A phenylalanine on a helix of the ribonuclease P protein component offers a binder a broad, oily ring to rest against. Another phenylalanine lies one turn away, a sheet runs alongside, and lysines and an arginine edge the site.

The target sequence is: MPNDSLRSLAKRRDFELVFKEGLSAAAKYLVVYARPNELSWNRLGLSVSKKIGNAVIRNRVKRLLREAVREVLEGASHHYDFVIVAKKTAAEAGLENFIREIEKFLPKISHEKSSDSIH

The starting design, a 94-residue minibinder, is: EPLPMSEEEAEFFLEEFQDSIKRAKKKGDTESAKYFKKMYKALKKKGASGIPREISALFRVFLLFSRRDEDPAVKEVTDEDLEDLKKELNKYLN

Co-folded model of the target and the binder:
């Protein structure tokens, strides 16, 4: 079933750990935060404020973001806790825009250790 | 390079604090409006690089949790959780 591999991030401590210990990147549509977790699944917290649009627009953005994360993480061997904060510009974005921004972020997570090691 | 906050992130949070002030005032929640204004002033005055990592993370958590009534990802956050965050932030803001 589509939702078994991506669950909601719910507890205060989990959000705190992502913001405190994770990597972050701000882009045109999104601010993405992530840290590796020790679980057998990925977790996602979404922040889509009312300034982005009405409930229809916000629900569309939430659905597209969940879909984008699932697609980017398909087949990944490691699991992460993500927090994604939608900027106002996210109202004009499509699925592919979100996929590209999240994809650009993933090498930063996998390169954190490599950057420290590469000269 | 996790922290301090980038200039882009700082600009984003300044906008989010302003929006949160307006929203709190519309609800008649003057205490929340006052608190967001304190955070806005602190970030504006000190800049992204002038706010310690642990405090900037708490800013991010507080902003996210302040929207729990409209965001299913944080719907389980309680008033007590939010007050606990304020206590930690107050050590810095005071």

Every structure and outcome here is a prediction, and none comes from a binding measurement.

The binder lays helix 3 across those phenylalanines, the target's F19 and F15. Its helix 1 meets the target's sheet, while a loop and helix 4 extend the interface. Each round makes one or more substitutions in the template, meaning the best design so far.

On binder helix 1, E9 hydrogen bonds to the target's S24 and Y33, and E16 forms a salt bridge with the target's K51. After E9K and E16D, how well is this binder predicted to bind? Far less well than before. The variant cannot be placed reliably on the target. Reversing one charge and shortening the reach of another could undo both attachments, though their effects cannot be separated here.

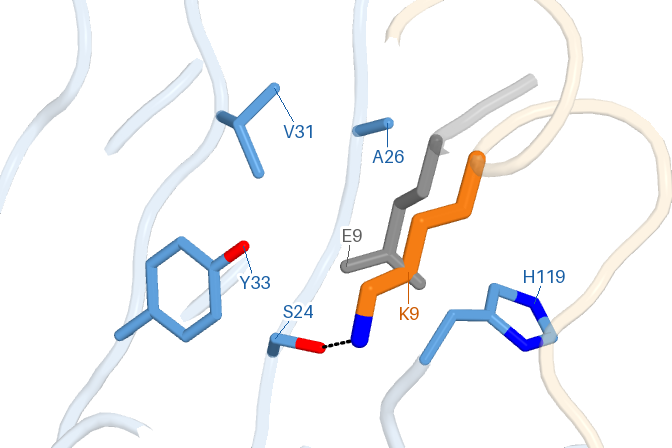
E9K near target S24, A26, V31 and Y33, with the old side chain in gray, the new one in orange and target residues in blue. Dashes in these pictures mark polar contacts in a single prediction; the discussion ignores those that don't recur across predictions.

Farther along that helix, the binder's D19 only grazes the target's K51. True or false: D19H is expected to favor binding? False, and the predicted loss is large. No dependable bound arrangement emerges. Removing a negative charge near a lysine may contribute, but so faint a contact does not explain the size of the drop.

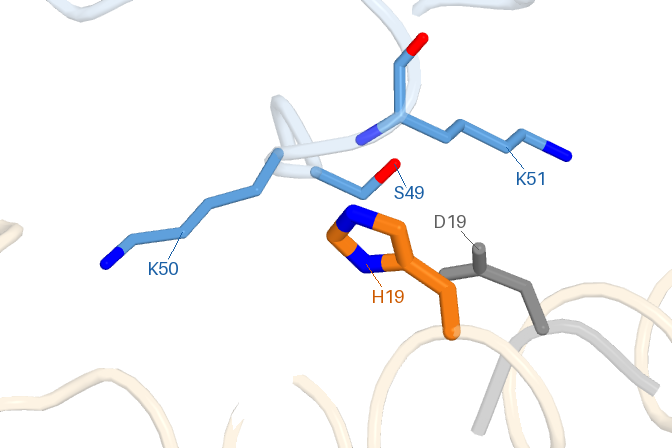
D19H beside target S49, K50 and K51.

R53, on binder helix 3, hydrogen bonds to the backbone of the target's K20. Will R53Y let the binder engage more strongly? No, the prediction is for much weaker binding, and the binder's placement becomes uncertain. Arginine carries hydrogen bond donors at the end of a flexible chain, and a stiff tyrosine ring probably cannot reach the backbone in the same way.

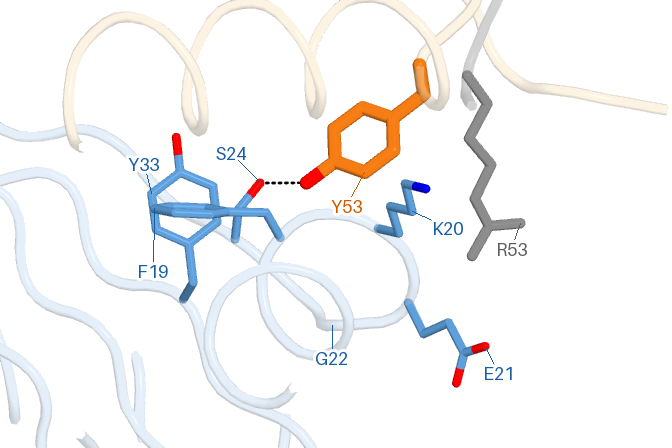
R53Y with target F19, K20, E21 and G22.

Also on helix 3, V61 rests against the target's E16 and F19. Is binding lost with V61M? No, predicted binding rises sharply, and this variant becomes the template. M61 touches the same residues, so the likely gain is a better fit from a longer, more pliable nonpolar side chain. Elsewhere, binder E9 settles against target Y33 and binder E76 against target A10, while binder L85 leaves target R12.

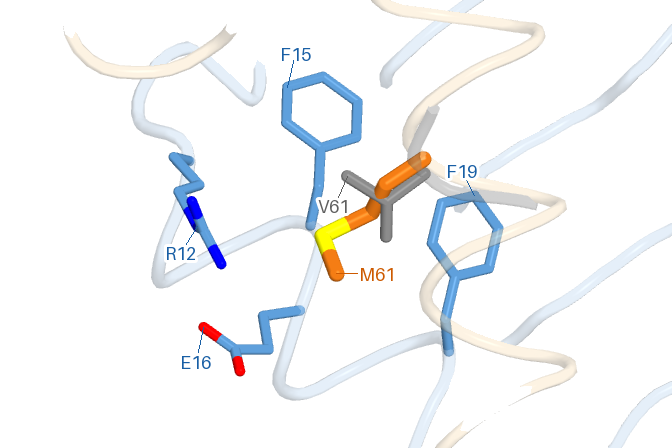
V61M among target R12, F15, E16 and F19.

The binder's loop residue D71 brushes target L46, S47 and V48. Its E88, on helix 4, forms a salt bridge with target R12 but lies near the like-charged target E16. In what direction, if any, would D71I with E88K move predicted binding? Upward, and both join the template. I71 packs against target S47 and S49, K88 skims target E16, and binder D81 gains a salt bridge to R12, although the contact with target A10 goes. Better loop packing or relief of repulsion could be responsible.

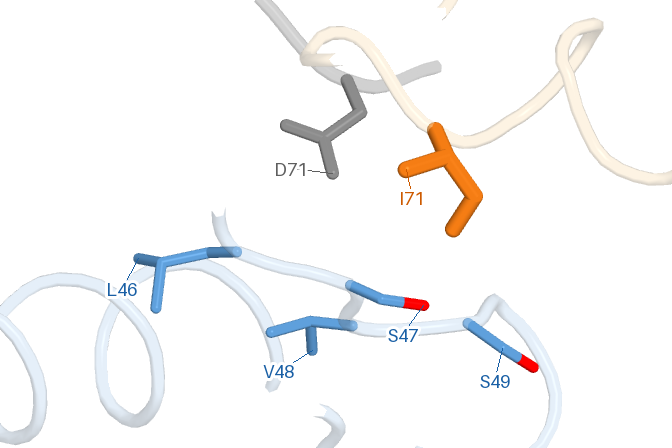
D71I alongside target L46, S47, V48 and S49.

In the same binder loop, V74 leans on the target's F15. How well should the design bind after V74A? Probably less well than the template. A74 keeps no consistent contact with the target, and binder E70 loses a hydrogen bond to the backbone of target K50. Alanine seems too short to cover the ring as valine does.

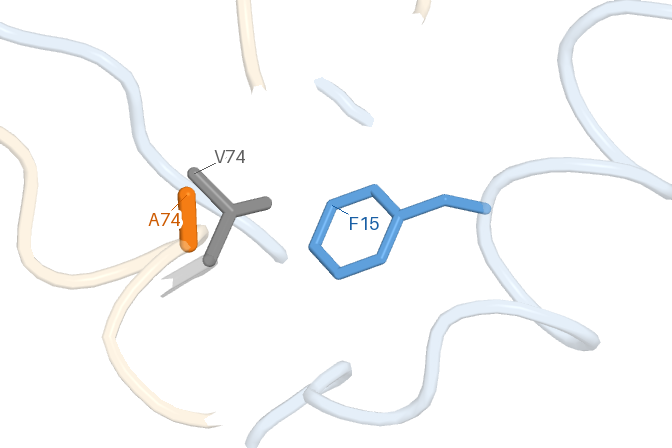
V74A next to target F15.

The binder's loop residue P72 lightly touches target K62, while D81 on helix 4 packs against target R12 and forms a salt bridge with it. True or false: P72G with D81E would favor binding? False; the pair is predicted to weaken it. G72 makes no lasting contact, and E81 stays against R12 with a backbone hydrogen bond in place of the salt bridge. The cost may come from a floppier loop, a misplaced charge or both.

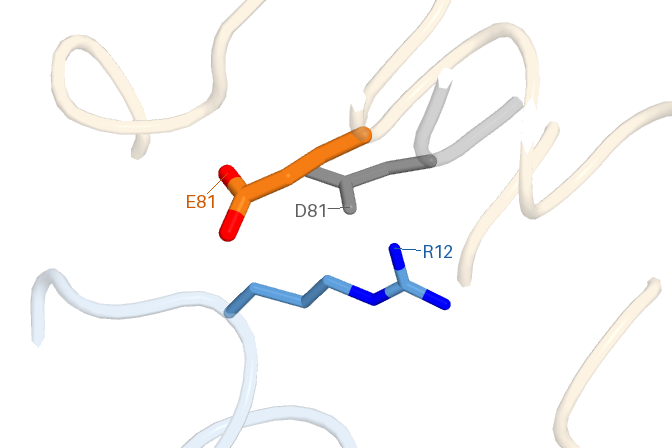
D81E beside target R12.

L63 sits on binder helix 3 without any steady hold on the target. Will L63W strengthen the interaction? Yes, binding is computed to be stronger, and the substitution is carried forward. W63 reaches the target's V85, suggesting that its large ring fills space that leucine leaves open. Binder D19 also gains a salt bridge to target K51, while binder E70 gives up its hydrogen bond to the backbone of target K50.

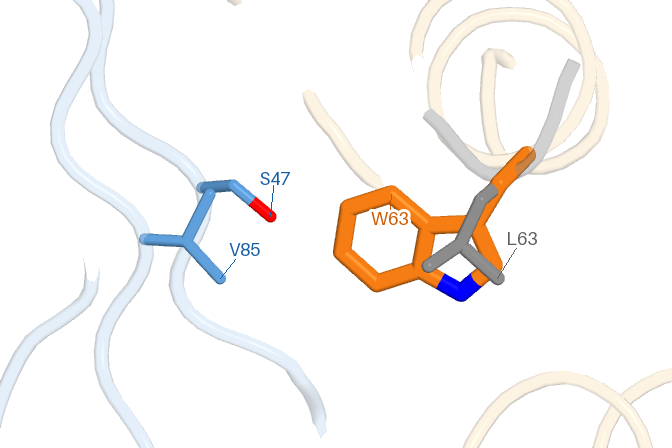
L63W with target S47 and V85.

On binder helix 1, E8 just reaches the target's A26. Is binding lost with E8L? No, it is predicted to be preserved, and the template stays as it is. L8 does pack against A26, but a small nonpolar contact at the rim may bury too little surface to matter.

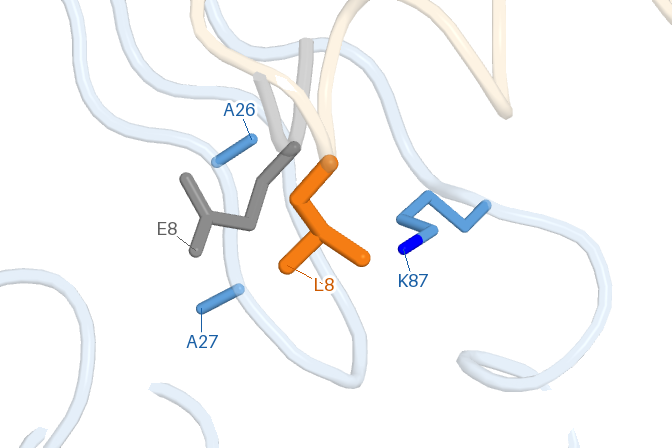
E8L near target A26, A27 and K87.

On the same helix, binder F12 lies against target V31, V85 and K87, and binder D19 now pairs with target K51. Which way, if any, would F12Y with D19L move binding? In the prediction it stays about level, so neither is kept. Y12 retains the ring's contacts, while L19 only brushes K51. The salt bridge from position 19 may be dispensable, unless the tyrosine makes up for its loss.

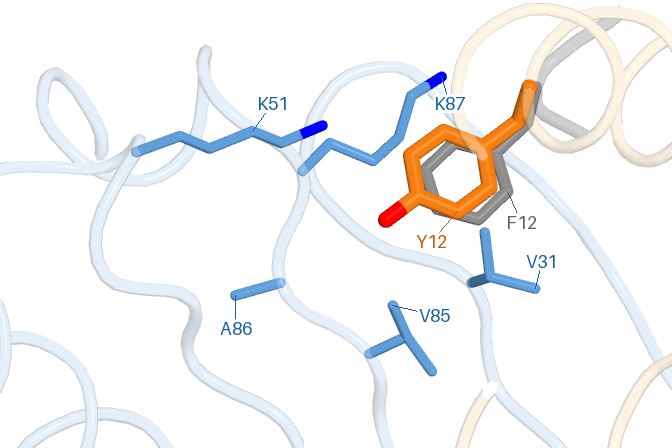
F12Y against target V31, V85 and K87.

Back in the binder's loop, A73 nestles against G45 of the target's sheet. After A73G, how well does the binder hold on? Less well, according to the prediction. G73 loses that packing and makes only glancing contact with target L9, A10 and F15. Alanine's methyl group probably suits the space over a glycine, and removing it may also loosen the loop.

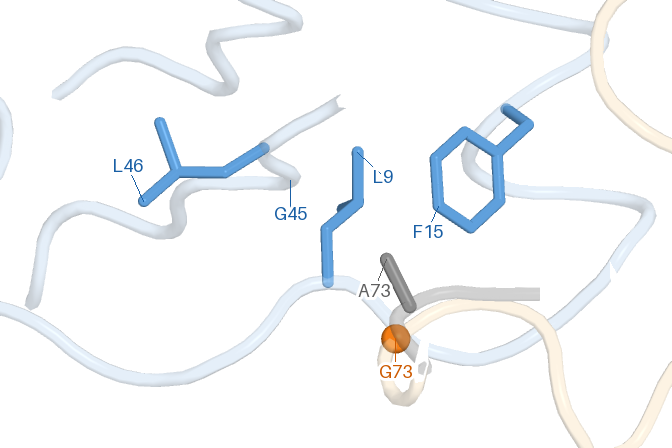
A73G with target L9, F15, G45 and L46.

While binder A73 rests on target G45, E9 on helix 1 hydrogen bonds to target S24 and Y33 and packs against the tyrosine. True or false: E9D with A73M would favor binding? False; modelled binding falls steeply. M73 packs against target F15, G45 and L46, but D9 loses the hydrogen bonds. Binder R60 gains a hydrogen bond to Y33, and binder D19 loses its salt bridge. Aspartate's shorter reach is a plausible cause, though strain from the bulkier methionine cannot be excluded.

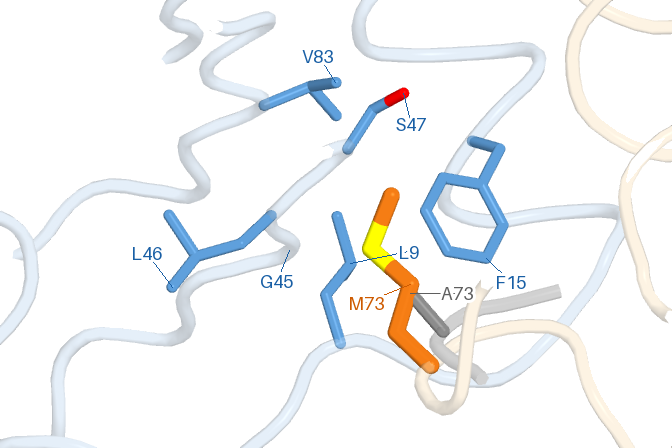
A73M among target F15, G45, L46 and V83.

On binder helix 3, E54 grazes target K20, and A57 sits against target F19 and K20. Will E54D with A57S give a firmer grip? No, the expected grip is weaker. D54 falls out of contact. S57 keeps its packing and adds a hydrogen bond to the backbone of F19, and binder L3 meets target L23, but binder R53 loses its bond to the backbone of K20. The new hydrogen bond may not repay that loss and the cost of burying a hydroxyl group.

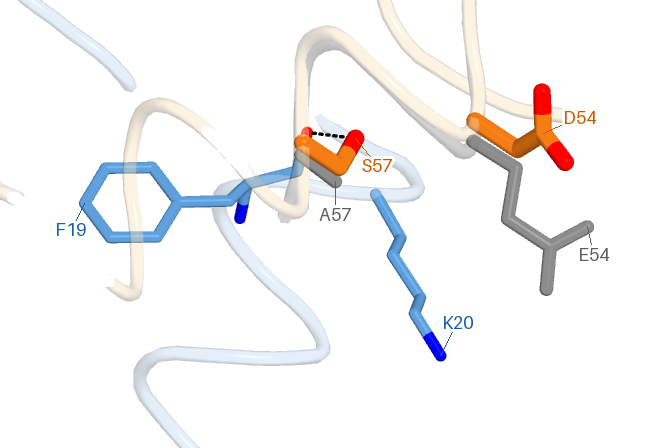
A57S and E54D beside target F19 and K20.

The binder's own E16, within helix 1, forms a salt bridge with target K51. Is binding lost with E16P? Yes, predicted binding declines greatly. P16 has no stable contact, and the binder shifts. Its loop gains contacts with target F15, S49 and K50, but on helix 3, R53, A57 and F65 lose their respective holds on target K20, F19 and F15. Proline removes the charge and tends to disrupt helices, which could explain such distant effects.

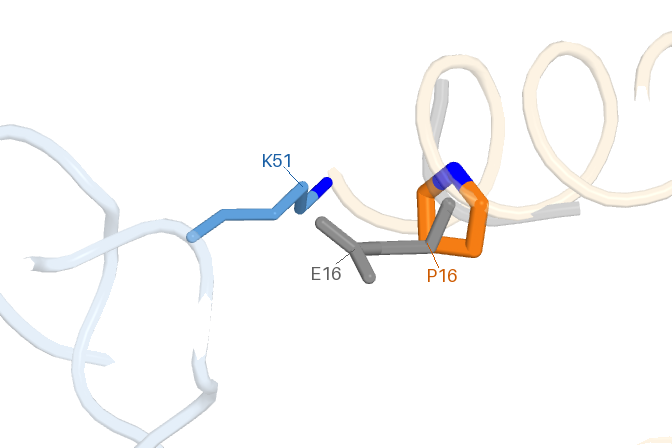
E16P near target K51.

M61 of binder helix 3 lies across the target's E16 and F19. In what direction would M61N move computed binding? Far downward. N61 still touches E16 but leaves F19, and the binder shifts, with R53, A57 and F65 again losing those holds. New contacts from binder L3, F65 and A73 do not compensate. Since methionine also outperforms valine here, the position appears to reward both length and nonpolar character, and asparagine offers neither.

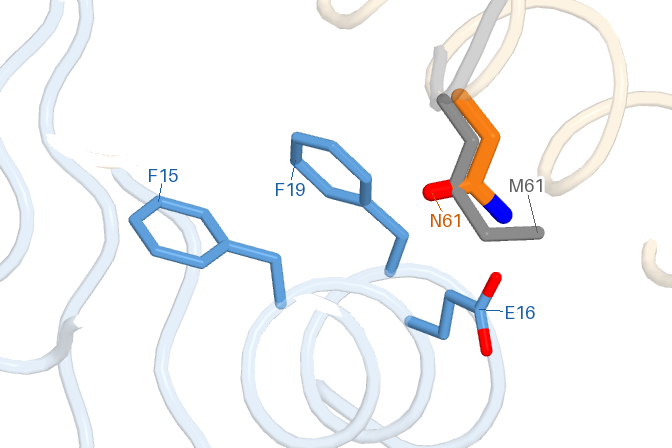
M61N with target F15, E16 and F19.

One turn away, binder A57 touches target F19 and K20. How well is the design expected to bind after A57V? About as well as before, so the template keeps alanine. V57 packs against the same residues, suggesting room for a slightly larger nonpolar group but little reward for it.

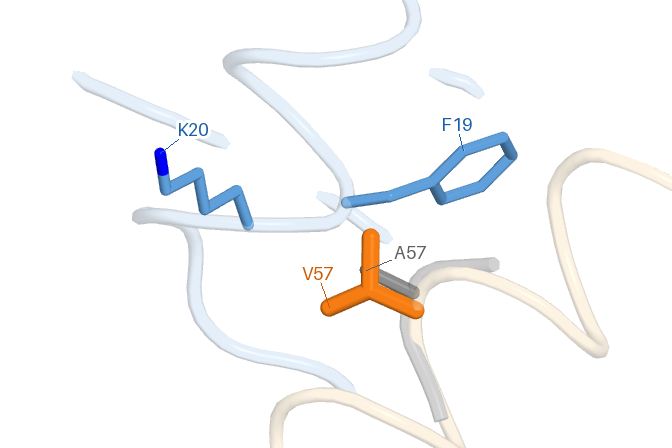
A57V against target F19 and K20.

D81, on binder helix 4, holds target R12 through packing and a salt bridge. True or false: D81Q would favor binding? False; it is predicted to disfavor it. Q81 still lies against the arginine, but a neutral amide cannot form the salt bridge. The earlier variant containing D81E also loses that bridge, so the placement of the charge probably matters along with its presence.

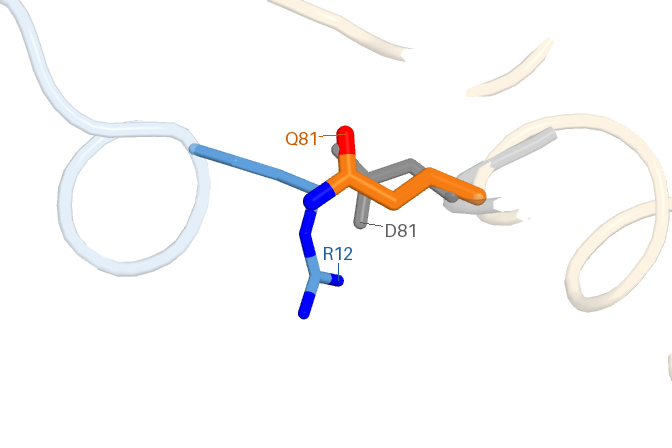
D81Q next to target R12.

R60, on binder helix 3, packs against target F19 and Y33 and hydrogen bonds to the backbone of F19. Will R60D let the binder engage more strongly? No, far less strongly in the prediction. D60 keeps the packing but bonds to Y33 instead of the backbone. Binder E9 loses its hold on Y33 and binder R53 its bond to target K20, although binder A73 gains contact with target F15. Aspartate cannot replace arginine as a donor, and it may compete with E9 for the tyrosine.

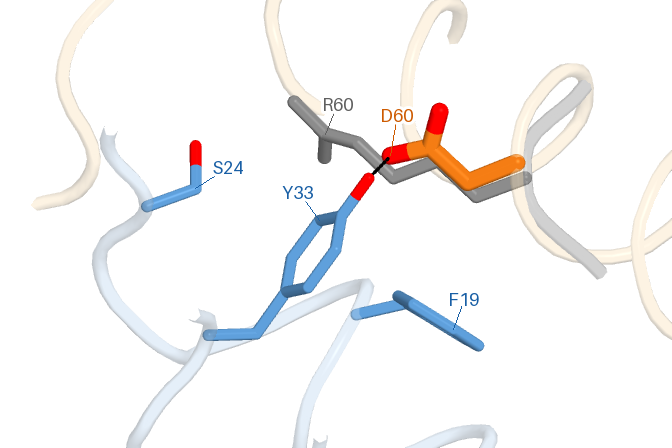
R60D with target F19, S24 and Y33.

The best design overall carries V61M, L63W, D71I and E88K. It has a confidently modelled interface and is predicted to bind far better than the start.

Its sequence is: EPLPMSEEEAEFFLEEFQDSIKRAKKKGDTESAKYFKKMYKALKKKGASGIPREISALFRMFWLFSRRDEIPAVKEVTDEDLEDLKKKLNKYLN

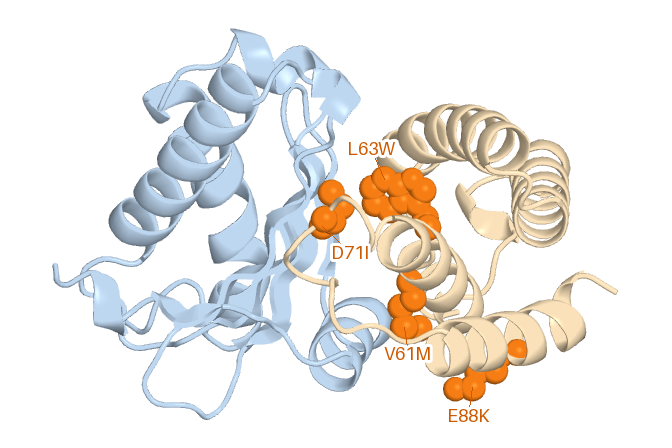
The whole final complex, with the target in pale blue, the binder in pale orange and side chains that differ from the start as orange spheres.

For this target, the predictions favor a nonpolar face on binder helix 3, with a long, flexible methionine at 61, alanine or valine at 57, and L64 and F65 completing the cover over target F15 and F19. A large aromatic at binder position 63 extends that face to target V85. In the binder's loop, A73 and V74 fare better than smaller residues, and I71 is favored in combination with K88 on helix 4.

Around that core, the predictions favor polar side chains of suitable length and charge: arginines at binder positions 53 and 60 for the target's backbone, and aspartate at 81 for target R12. Glutamates at binder positions 9 and 16 reach target S24, Y33 and K51, though the evidence for them comes from paired substitutions and a proline. Extra nonpolar contact at position 8 brings no clear predicted gain. The changes to avoid are shortening or neutralizing the polar anchors, trimming the loop's packing residues, and placing proline at 16, histidine at 19 or a short polar side chain at 61.